Substitutions in an antibody Fv directed at bacterial mercuric reductase

An arginine in a loop of bacterial mercuric reductase is the only target residue that both chains of the starting antibody touch. The structures and outcomes described here are a model's predictions, and none is a laboratory measurement.

Target, possibly one domain of the enzyme: MKKRILVEGMKCCNCVKHVKADLEELKGVTSVTVDLDSKTAIIEAVRDIQDNDIKRAIIDTRYQVVSIEEV

Starting Fv: VH: EVQLVESGGGLVRPGRSLRLSCTVSGFTSRNYGISWVRQAPGKGLEWISFIQSKLFGLTKEYAASVKGRFTISRDDSKNIAYLQMNSLKTEDTAVYYCTRNLPPSSDSPGPDSLYVWGQGTTVTVSS VL: DIQMTQSPSSLSASVGDRVTITCRTSQDISDNLAWYQQKPGKAPKLLIFDATSLHTGVPSRFSGSGSGTVFTLTISSLQPEDFAAYYCQQSGSNTLTFGQGTRLEIK

Backbone model:
């Protein structure tokens, strides 16, 4: 499973680092890459990860999930 | 949902010690900094201590009013933060809240806005 | 420490009024300012972070403005549930400080 996540609110390297760490705590995730310029996180996992679980991983923070796409 | 629950408050005599605990629940809790804030009866809010997440170096900060007497720590394996309060004074009498800091907005990840609050635990220091 | 001064210290207003509370800081903190609401016997709640950003679930009648050393919290049309204490808080340094608070009371 591989998904692309558009995230608003990331302004700095520490923002990227925090979002990456939050997504890495999702069960089954094997890879997280976060790009500041494109405001995009890409996750790879050994299982399907529900969109709501992704949103909950970083909801109630300074960062907002705008969209989630399968890729 | 993130929840914080403080415990360990009580009545103690001046000069004694007390340890407060803050149990943190919710997804990704160990990636967030924790602060302690107190409020004396009928008074305003006073921030007293902060510990950063391991992700950002476990750095600690203290208000001048408690530096040298209070020690903040965390045990991420138990999802607990602690405030060790030594050499207690009557002016330490307050409700003590643990709080969760917002994630960083800059390359300098110090203490920040406090968006999740526990219900507080009361510490009374009197003879 | 950065000193924080709120004005007014207390305020009486009627439902439907527009209310403004001001926070002044002893040094430039950019936009590193938060606003909190506290009702008696309850923990504070975050209203505004980064001077102007509305925290999730806060009604849109609340707004924040300012940068540097002068900041305001505005309630555009006061509701009965808005009678509370309000605090500003800076995060422009490694220590946090709160303003002394503003009590908003029903007229």
């Amino acid at each position: 499973m591989k998904k692309r996540i558009l995230v608003e609110g990331m302004k700095c390297c520490n923002c990227v680092k925090h979002v990456k760490a939050d997504l890495e705590e999702l069960k089954g995730v094997t890879s997280v890459t976060v790009d500041l310029d494109s405001k995009t996180a890409i996750i790879e996992a050994v299982r399907d990860i529900q969109d709501n679980d992704i949103k909950r991983a970083i909801i109630d923070t300074r960062y907002q999930v705008v969209s989630i796409e399968e890729v | 949902e993130v929840q914080l629950v403080e415990s360990g408050g009580g009545l103690v005599r001046p000069g004694r010690s007390l340890r407060l605990s803050c149990t943190v629940s919710g997804f990704t809790s160990r990636n967030y900094g924790i602060s302690w804030v107190r409020q004396a009866p009928g008074k305003g809010l006073e921030w007293i201590s902060f510990i950063q997440s391991k992700l950002f170096g476990l750095t600690k900060e203290y208000a001048a009013s408690v530096k040298g007497r209070f020690t903040i720590s965390r045990d991420d394996s138990k999802n607990i933060a602690y405030l060790q309060m030594n050499s207690l004074k009557t002016e330490d009498t307050a409700v003590y809240y643990c709080t969760r800091n917002l994630p960083p907005s800059s390359d300098s990840p110090g203490p920040d806005s406090l968006y999740v609050w526990g219900q507080g635990t009361t510490v009374t220091v009197s003879s | 420490d950065i000193q924080m001064t709120q004005s007014p210290s207390s305020l009486s207003a009627s439902v439907g009024d527009r209310v403004t509370i001001t926070c002044r800081t002893s040094q430039d903190i950019s936009d590193n300012l938060a606003w909190y609401q506290q009702k008696p016997g309850k923990a504070p709640k975050l209203l505004i972070f980064d001077a102007t950003s509305l925290h999730t679930g806060v009604p849109s009648r609340f707004s924040g403005s300012g940068s540097g050393t002068v900041f305001t919290l505005t309630i555009s049309s006061l509701q009965p549930e808005d009678f509370a204490a309000y605090y500003c808080q800076q995060s422009g340094s490694n220590t946090l400080t709160f303003g002394q608070g503003t009590r908003l009371e029903i007229k």

Numbering is sequential along each chain. Antibody residues are labelled heavy or light, and all others belong to the target. The arginine, Arg62, forms salt bridges with heavy Asp112 and light Asp50. CDR-H3 runs from there to Asn14, while CDR-H1 and CDR-H2 meet the helical surface bearing Lys17, His18, Ala21, Asp22 and Glu25. Each mutant is compared with the working design, the best so far.

(1) Heavy p.Ser105Pro is predicted to bind more weakly. At this CDR-H3 position, proline packs against Arg62 as serine does, and heavy Tyr115 gains contact with Thr61. However, heavy Pro104 loses its packing on Asn14 and His18, and heavy Arg30 its packing on Glu25. A third consecutive proline may restrict the loop unfavorably.

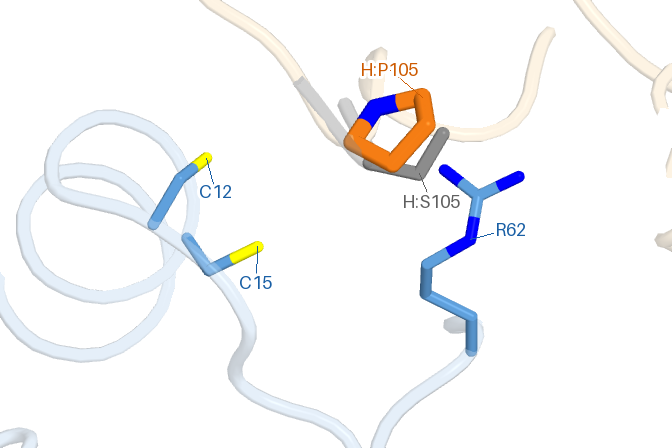
Heavy p.Ser105Pro with Cys12, Cys15 and Arg62, showing the old side chain in gray, the new one in orange and target residues in blue. In every panel, a dashed line is a polar contact in that particular model; the description keeps to bonds found in a majority of the models.

(2) With heavy p.Leu55Gln, predicted affinity falls. The CDR-H2 leucine packs against Lys17, His18 and Ala21 and makes a backbone hydrogen bond to Lys17, whereas glutamine holds no stable contact. This patch offers a methyl group, a ring and the hydrocarbon stem of a lysine, which probably suit a nonpolar partner better than an amide.

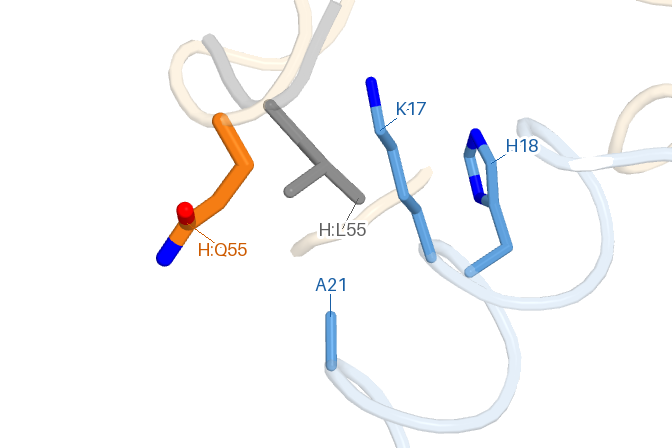
Heavy p.Leu55Gln with Lys17, His18 and Ala21.

(3) Heavy p.Thr28Gln + light p.Asp50Glu leaves predicted affinity essentially unchanged. In CDR-H1, glutamine keeps the threonine's packing on Asp22 and Glu25 and also reaches Ala57. In CDR-L2, the longer acid retains the Arg62 salt bridge and adds one to Lys11. Heavy Pro104 loses its packing on Asn14 and His18, which may offset these additions. Neither substitution is kept.

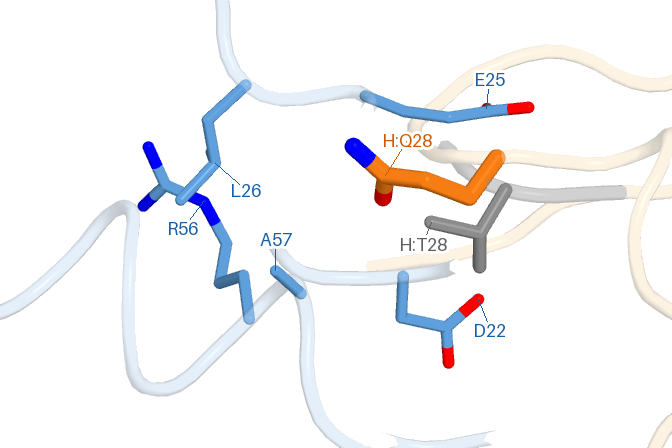
Heavy p.Thr28Gln with Asp22, Glu25, Leu26, Arg56 and Ala57.

(4) Heavy p.Asp107Ala + heavy p.Pro109His gives a predicted loss. Both positions lie in CDR-H3 near Asn14. The backbone hydrogen bond from heavy Asp107 to Asn14 disappears with alanine, while histidine bonds to Asn14 where proline only grazes it. Heavy Pro104 and heavy Arg30 also lose packing. The new bond seems insufficient compensation, but the two effects cannot be separated.

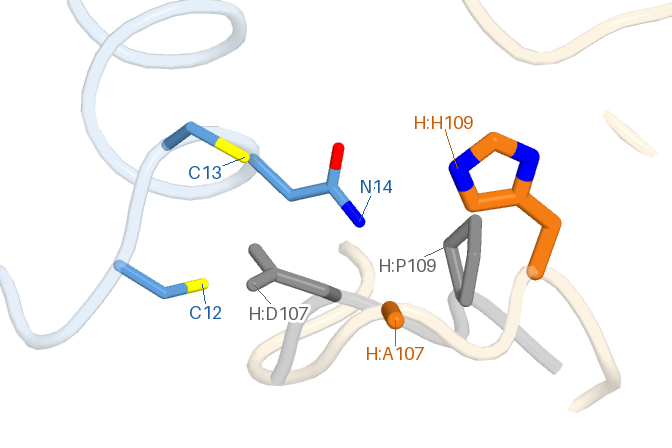
Heavy p.Asp107Ala + heavy p.Pro109His with Cys12, Cys13 and Asn14.

(5) Heavy p.Ser105Pro + light p.Asp31Asn is inferior by the score. The light position, in CDR-L1, has no lasting target contact with either side chain. Proline again preserves the packing on Arg62, but heavy Pro104 loses its packing on Asn14 and its backbone bond to Tyr63. Given mutant 1, the proline is the likelier cause.

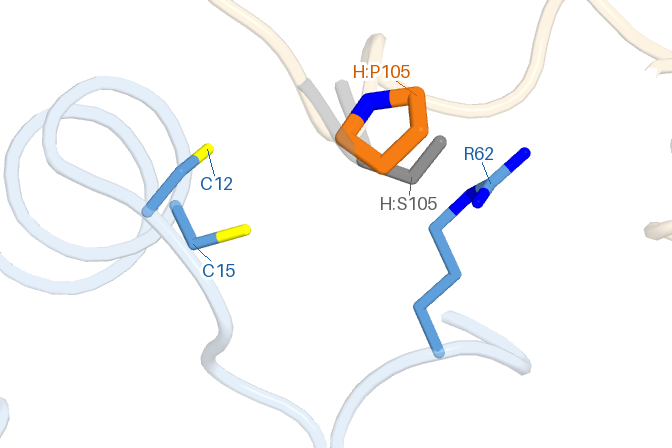
Heavy p.Ser105Pro with Cys12, Cys15 and Arg62.

(6) For heavy p.Pro103Trp + heavy p.Pro104His, predicted affinity falls sharply. The two CDR-H3 prolines together pack against Asn14, His18, Arg62 and Tyr63, and their backbones bond to Arg62 and Tyr63. The model cannot place the mutant reliably, so its contacts are unknown. Large aromatic rings plausibly crowd the site while removing the rigidity that positions the backbone.

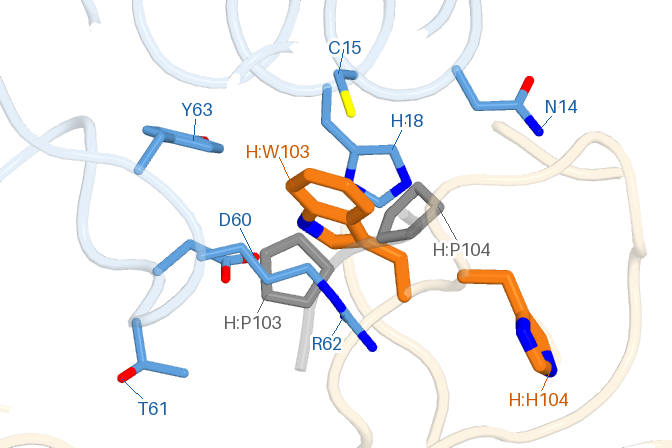
Heavy p.Pro103Trp + heavy p.Pro104His with Asn14, His18, Arg62, Tyr63 and nearby residues.

(7) Heavy p.Thr28Lys + heavy p.Asn31Arg is predicted to bind more weakly. Lysine replaces the threonine's packing with salt bridges to Asp22 and Asp60 and a bond to the Ala57 backbone. Arginine turns the asparagine's hydrogen bonds to Asp22 and Glu25 into salt bridges. Meanwhile, heavy Phe27 loses its packing on Glu25 and Leu26. The charges complement this acidic surface, but the long side chains may disturb the fit of CDR-H1.

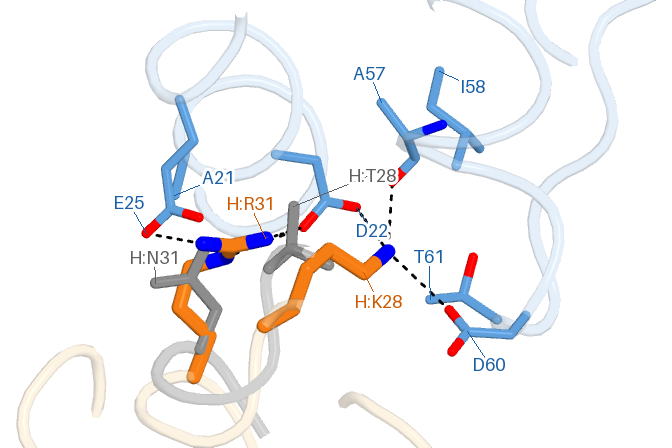
Heavy p.Thr28Lys + heavy p.Asn31Arg with Asp22, Glu25, Ala57, Asp60 and nearby residues.

(8) A predicted loss follows heavy p.Tyr32Arg + light p.Asp50Gly. The CDR-H1 tyrosine packs on His18 and hydrogen-bonds to Asp22; arginine keeps contact with His18 and forms salt bridges with Asp22 and Asp60. Glycine gives up the light chain's salt bridge to Arg62, and heavy Phe27 and heavy Thr28 lose packing. Either substitution could be responsible.

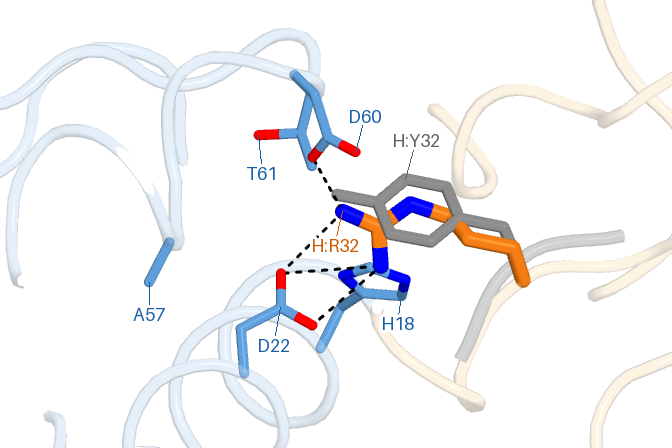
Heavy p.Tyr32Arg with His18, Asp22, Ala57, Asp60 and Thr61.

(9) With light p.His55Arg, predicted affinity rises. Neither side chain at this CDR-L2 position touches the target consistently, so the effect appears indirect. Heavy Arg100 gains a hydrogen bond to the Asp60 backbone and heavy Tyr32 one to His18, while some contacts with Glu25 and His18 lapse. These shifts do not clearly explain the result. The mutant becomes the working design.

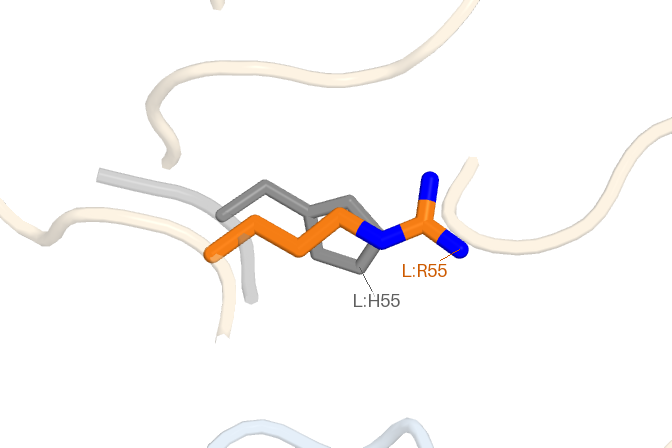
Light p.His55Arg, with no target residue near enough to be drawn.

(10) Heavy p.Arg100Asn is inferior by the score. From the base of CDR-H3, arginine reaches the Asp60 backbone, and asparagine is probably too short to do so. Heavy Tyr32 also loses its bonds to His18 and Asp22, and heavy Arg30 its salt bridge to Glu25. Added packing on His18 and Asn14 apparently does not compensate.

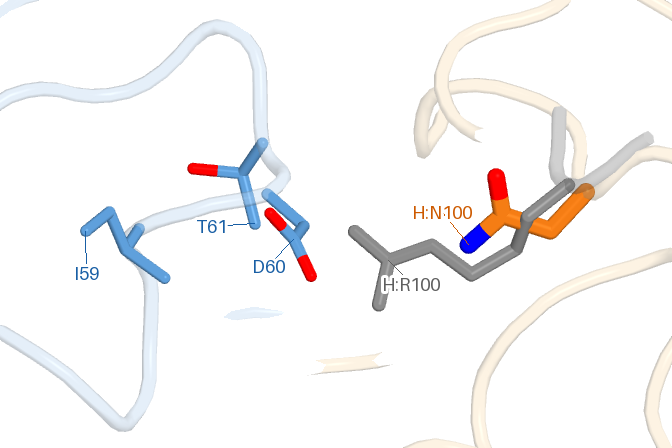
Heavy p.Arg100Asn with Ile59, Asp60 and Thr61.

(11) Heavy p.Ser106Asn makes no appreciable difference to predicted affinity. Both residues bond to Asn14 through their backbone, which may explain why this CDR-H3 position tolerates the exchange. The neighboring heavy Pro104 and heavy Asp107 add contacts with Asn14 without evident benefit. Serine stays.

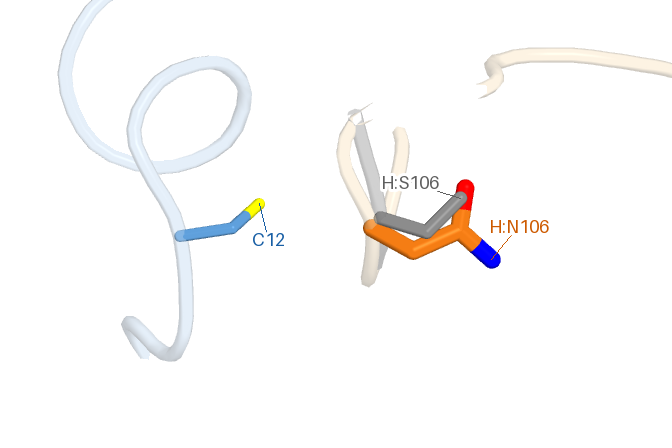
Heavy p.Ser106Asn with Cys12.

(12) Heavy p.Leu102Asn + heavy p.Asp107Met is predicted to bind more tightly. In CDR-H3, leucine only packs against Thr61 and Arg62, whereas asparagine packs on Arg62 and hydrogen-bonds to its backbone. Methionine packs on Cys13 and makes a backbone bond to Asn14, both of which the aspartate merely brushes in the working design. Heavy Thr28 and heavy Arg100 gain bonds to the Ala57 and Ile59 backbones, respectively. Both substitutions are carried forward, their separate contributions unresolved.

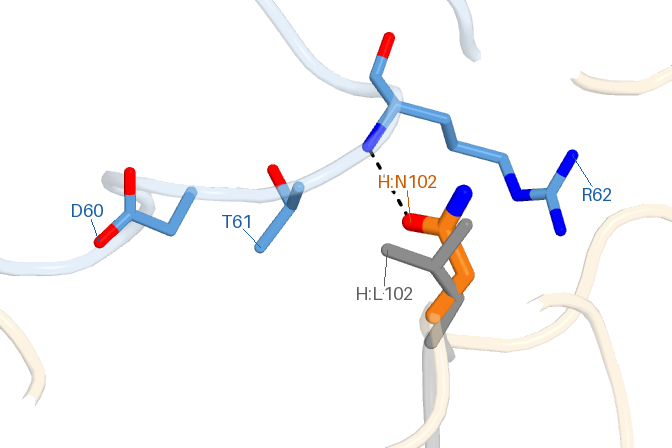
Heavy p.Leu102Asn with Asp60, Thr61 and Arg62.

(13) On the reversion heavy p.Asn102Leu, predicted affinity falls. Leucine restores packing on Thr61 but cannot supply the side-chain bond to the Arg62 backbone. The bond from heavy Arg100 to Ile59 and the packing of heavy Tyr115 on Thr61 also disappear. This isolates a benefit of the asparagine, probably from pairing its amide with the target's exposed main chain.

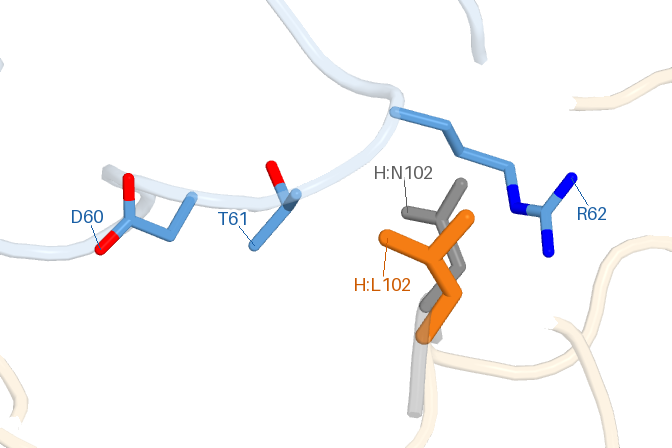
Heavy p.Asn102Leu with Asp60, Thr61 and Arg62.

(14) Heavy p.Pro103Asn + heavy p.Ser106Asn produces a large predicted loss. Heavy Asn103 keeps the proline's contacts and adds hydrogen bonds to Tyr63 and the Arg62 backbone, and heavy Asn106 keeps the backbone bond to Asn14. However, the bonds from heavy Pro104 to Tyr63 and from light Thr56 to Gln64 vanish. Since heavy p.Ser106Asn alone is neutral in an earlier background, suspicion falls on the loss of proline and its rigidity.

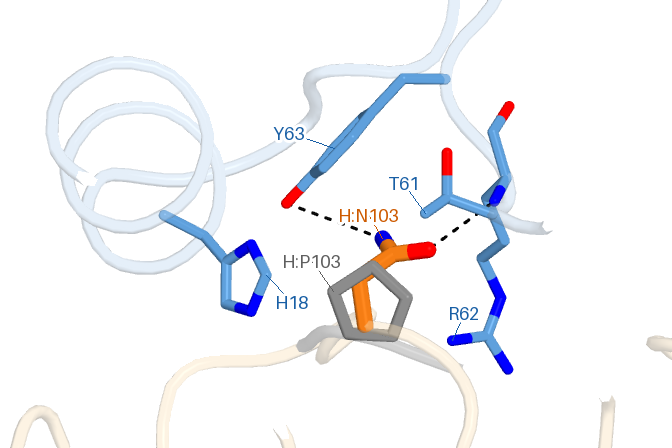
Heavy p.Pro103Asn with His18, Thr61, Arg62 and Tyr63.

(15) Heavy p.Met107Asp + heavy p.Pro109Gln yields a predicted gain. The restored aspartate keeps the backbone bond to Asn14 but gives up the methionine's packing on Cys13. Glutamine, like the proline it replaces, scarcely meets Asn14. The contacts do not account for the gain, and neither substitution can be credited alone. Both enter the working design.

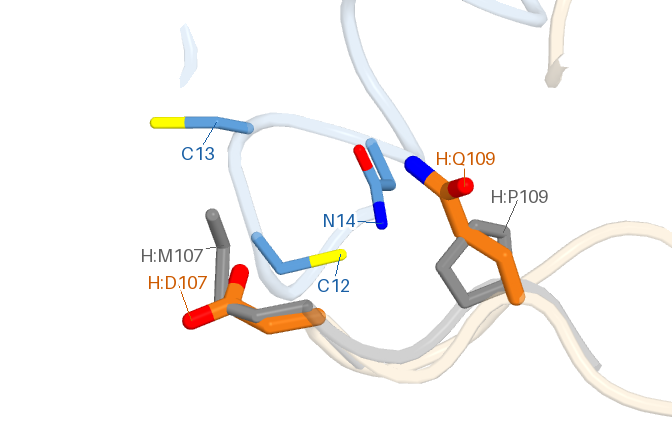
Heavy p.Met107Asp + heavy p.Pro109Gln with Cys12, Cys13 and Asn14.

(16) Heavy p.Asp107Gly + heavy p.Tyr115Glu is predicted to bind far more weakly. With glycine, this position loses its backbone bond to Asn14, although heavy Ser108 gains one. Near the end of CDR-H3, tyrosine packs on Asp60 and Thr61, while glutamate touches only Asp60, placing like charges together. Heavy Arg100 also loses its bond to Ile59. Charge repulsion and a looser loop could both contribute.

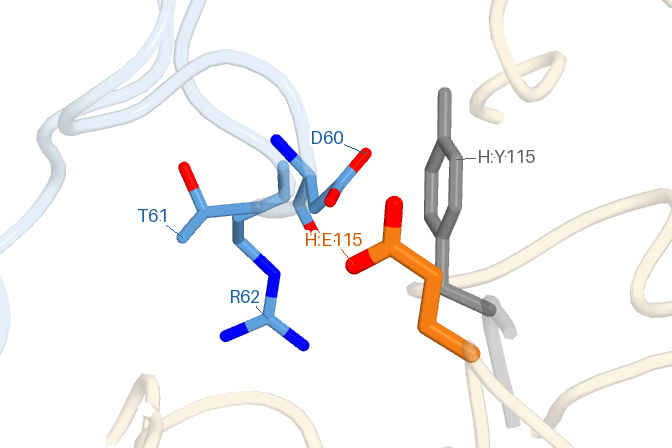
Heavy p.Tyr115Glu with Asp60, Thr61 and Arg62.

(17) Heavy p.Tyr32Arg, now made alone, is inferior by the score. Tyrosine packs against His18, Asp22 and Thr61 and hydrogen-bonds to Asp22, whereas arginine offers only a salt bridge to Asp22. Heavy Ser29 and heavy Arg30 gain bonds, but heavy Thr28 loses contacts with Asp22, Glu25 and Ala57. As mutant 8 also suggests, the ring may seat CDR-H1 better than a flexible cation does.

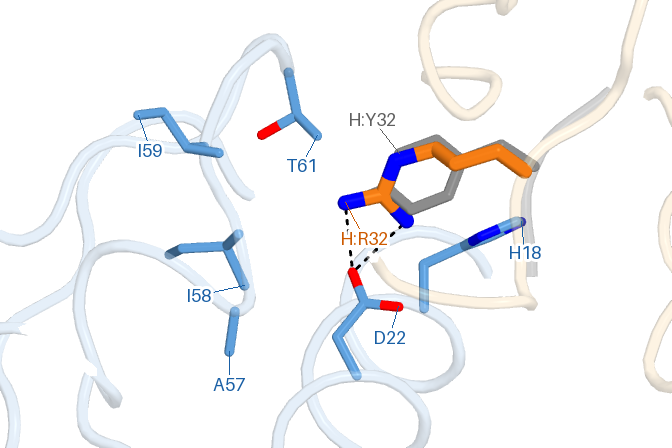
Heavy p.Tyr32Arg with His18, Asp22, Thr61 and nearby residues.

(18) With heavy p.Thr28Pro + heavy p.Asn102Pro, predicted affinity falls steeply. Heavy Pro28 retains packing on Glu25 but loses Asp22 and Ala57, including the hydrogen bond to the latter's backbone. Heavy Pro102 has only marginal contact with Arg62. Proline cannot donate a hydrogen bond, which plausibly matters at both positions, and a new salt bridge from light Arg55 to Asp60 does not rescue the mutant.

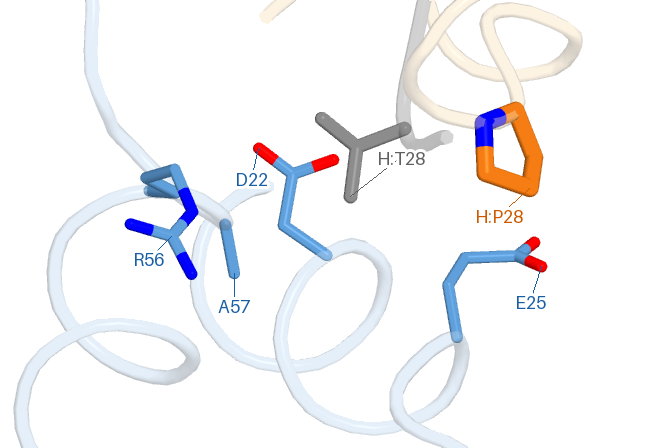
Heavy p.Thr28Pro with Asp22, Glu25, Arg56 and Ala57.

The best design is mutant 15, which differs from the start by heavy p.Leu102Asn + heavy p.Pro109Gln + light p.His55Arg. It is predicted to bind far more tightly than the starting Fv, and its interface is modelled with confidence.

Final Fv: VH: EVQLVESGGGLVRPGRSLRLSCTVSGFTSRNYGISWVRQAPGKGLEWISFIQSKLFGLTKEYAASVKGRFTISRDDSKNIAYLQMNSLKTEDTAVYYCTRNNPPSSDSQGPDSLYVWGQGTTVTVSS VL: DIQMTQSPSSLSASVGDRVTITCRTSQDISDNLAWYQQKPGKAPKLLIFDATSLRTGVPSRFSGSGSGTVFTLTISSLQPEDFAAYYCQQSGSNTLTFGQGTRLEIK

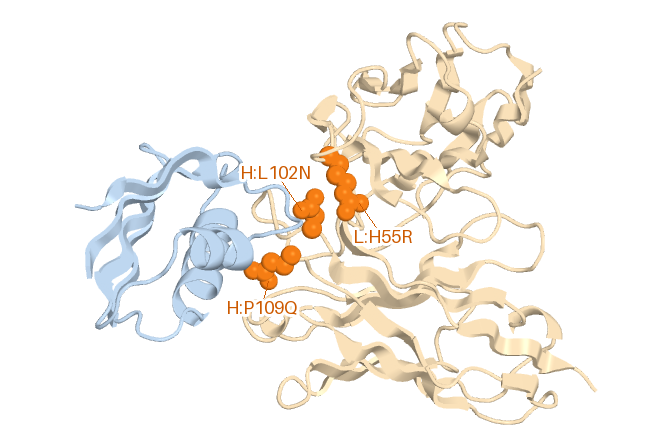
The final complex, with the target in pale blue, the antibody in pale orange and the side chains that differ from the start as orange spheres.

The predictions favor a binder that hydrogen-bonds to the backbone of the target's Ile59 to Tyr63 loop. This calls for a long donor at heavy Arg100, a small amide at heavy Asn102 and a rigid pair at heavy Pro103 and heavy Pro104. Heavy Tyr115 covers Asp60 and Thr61, while heavy Asp112, light Asp50 and light Phe49 surround Arg62 with acids and a ring. Asn14 is held by backbone bonds from heavy Ser106, where asparagine is tolerated, and heavy Asp107.

On the helical surface, the favored design combines nonpolar packing from heavy Phe27, heavy Leu55 and heavy Phe56 with neutral hydrogen-bonding side chains at heavy Thr28, heavy Asn31 and heavy Tyr32. Light Arg55 helps without steady contact, and heavy Gln109 is supported only as part of a pair.

The predictions argue against replacing the proline pair, adding proline at heavy position 105, shortening heavy Arg100 or exchanging heavy Leu55 for an amide. On the evidence of double mutants, they also discourage proline at heavy positions 28 and 102, alanine or glycine at heavy position 107, and an acid facing Asp60. Although Asp22 and Glu25 invite positive charge, every mutant that adds it to CDR-H1 loses existing packing and is predicted to bind more weakly.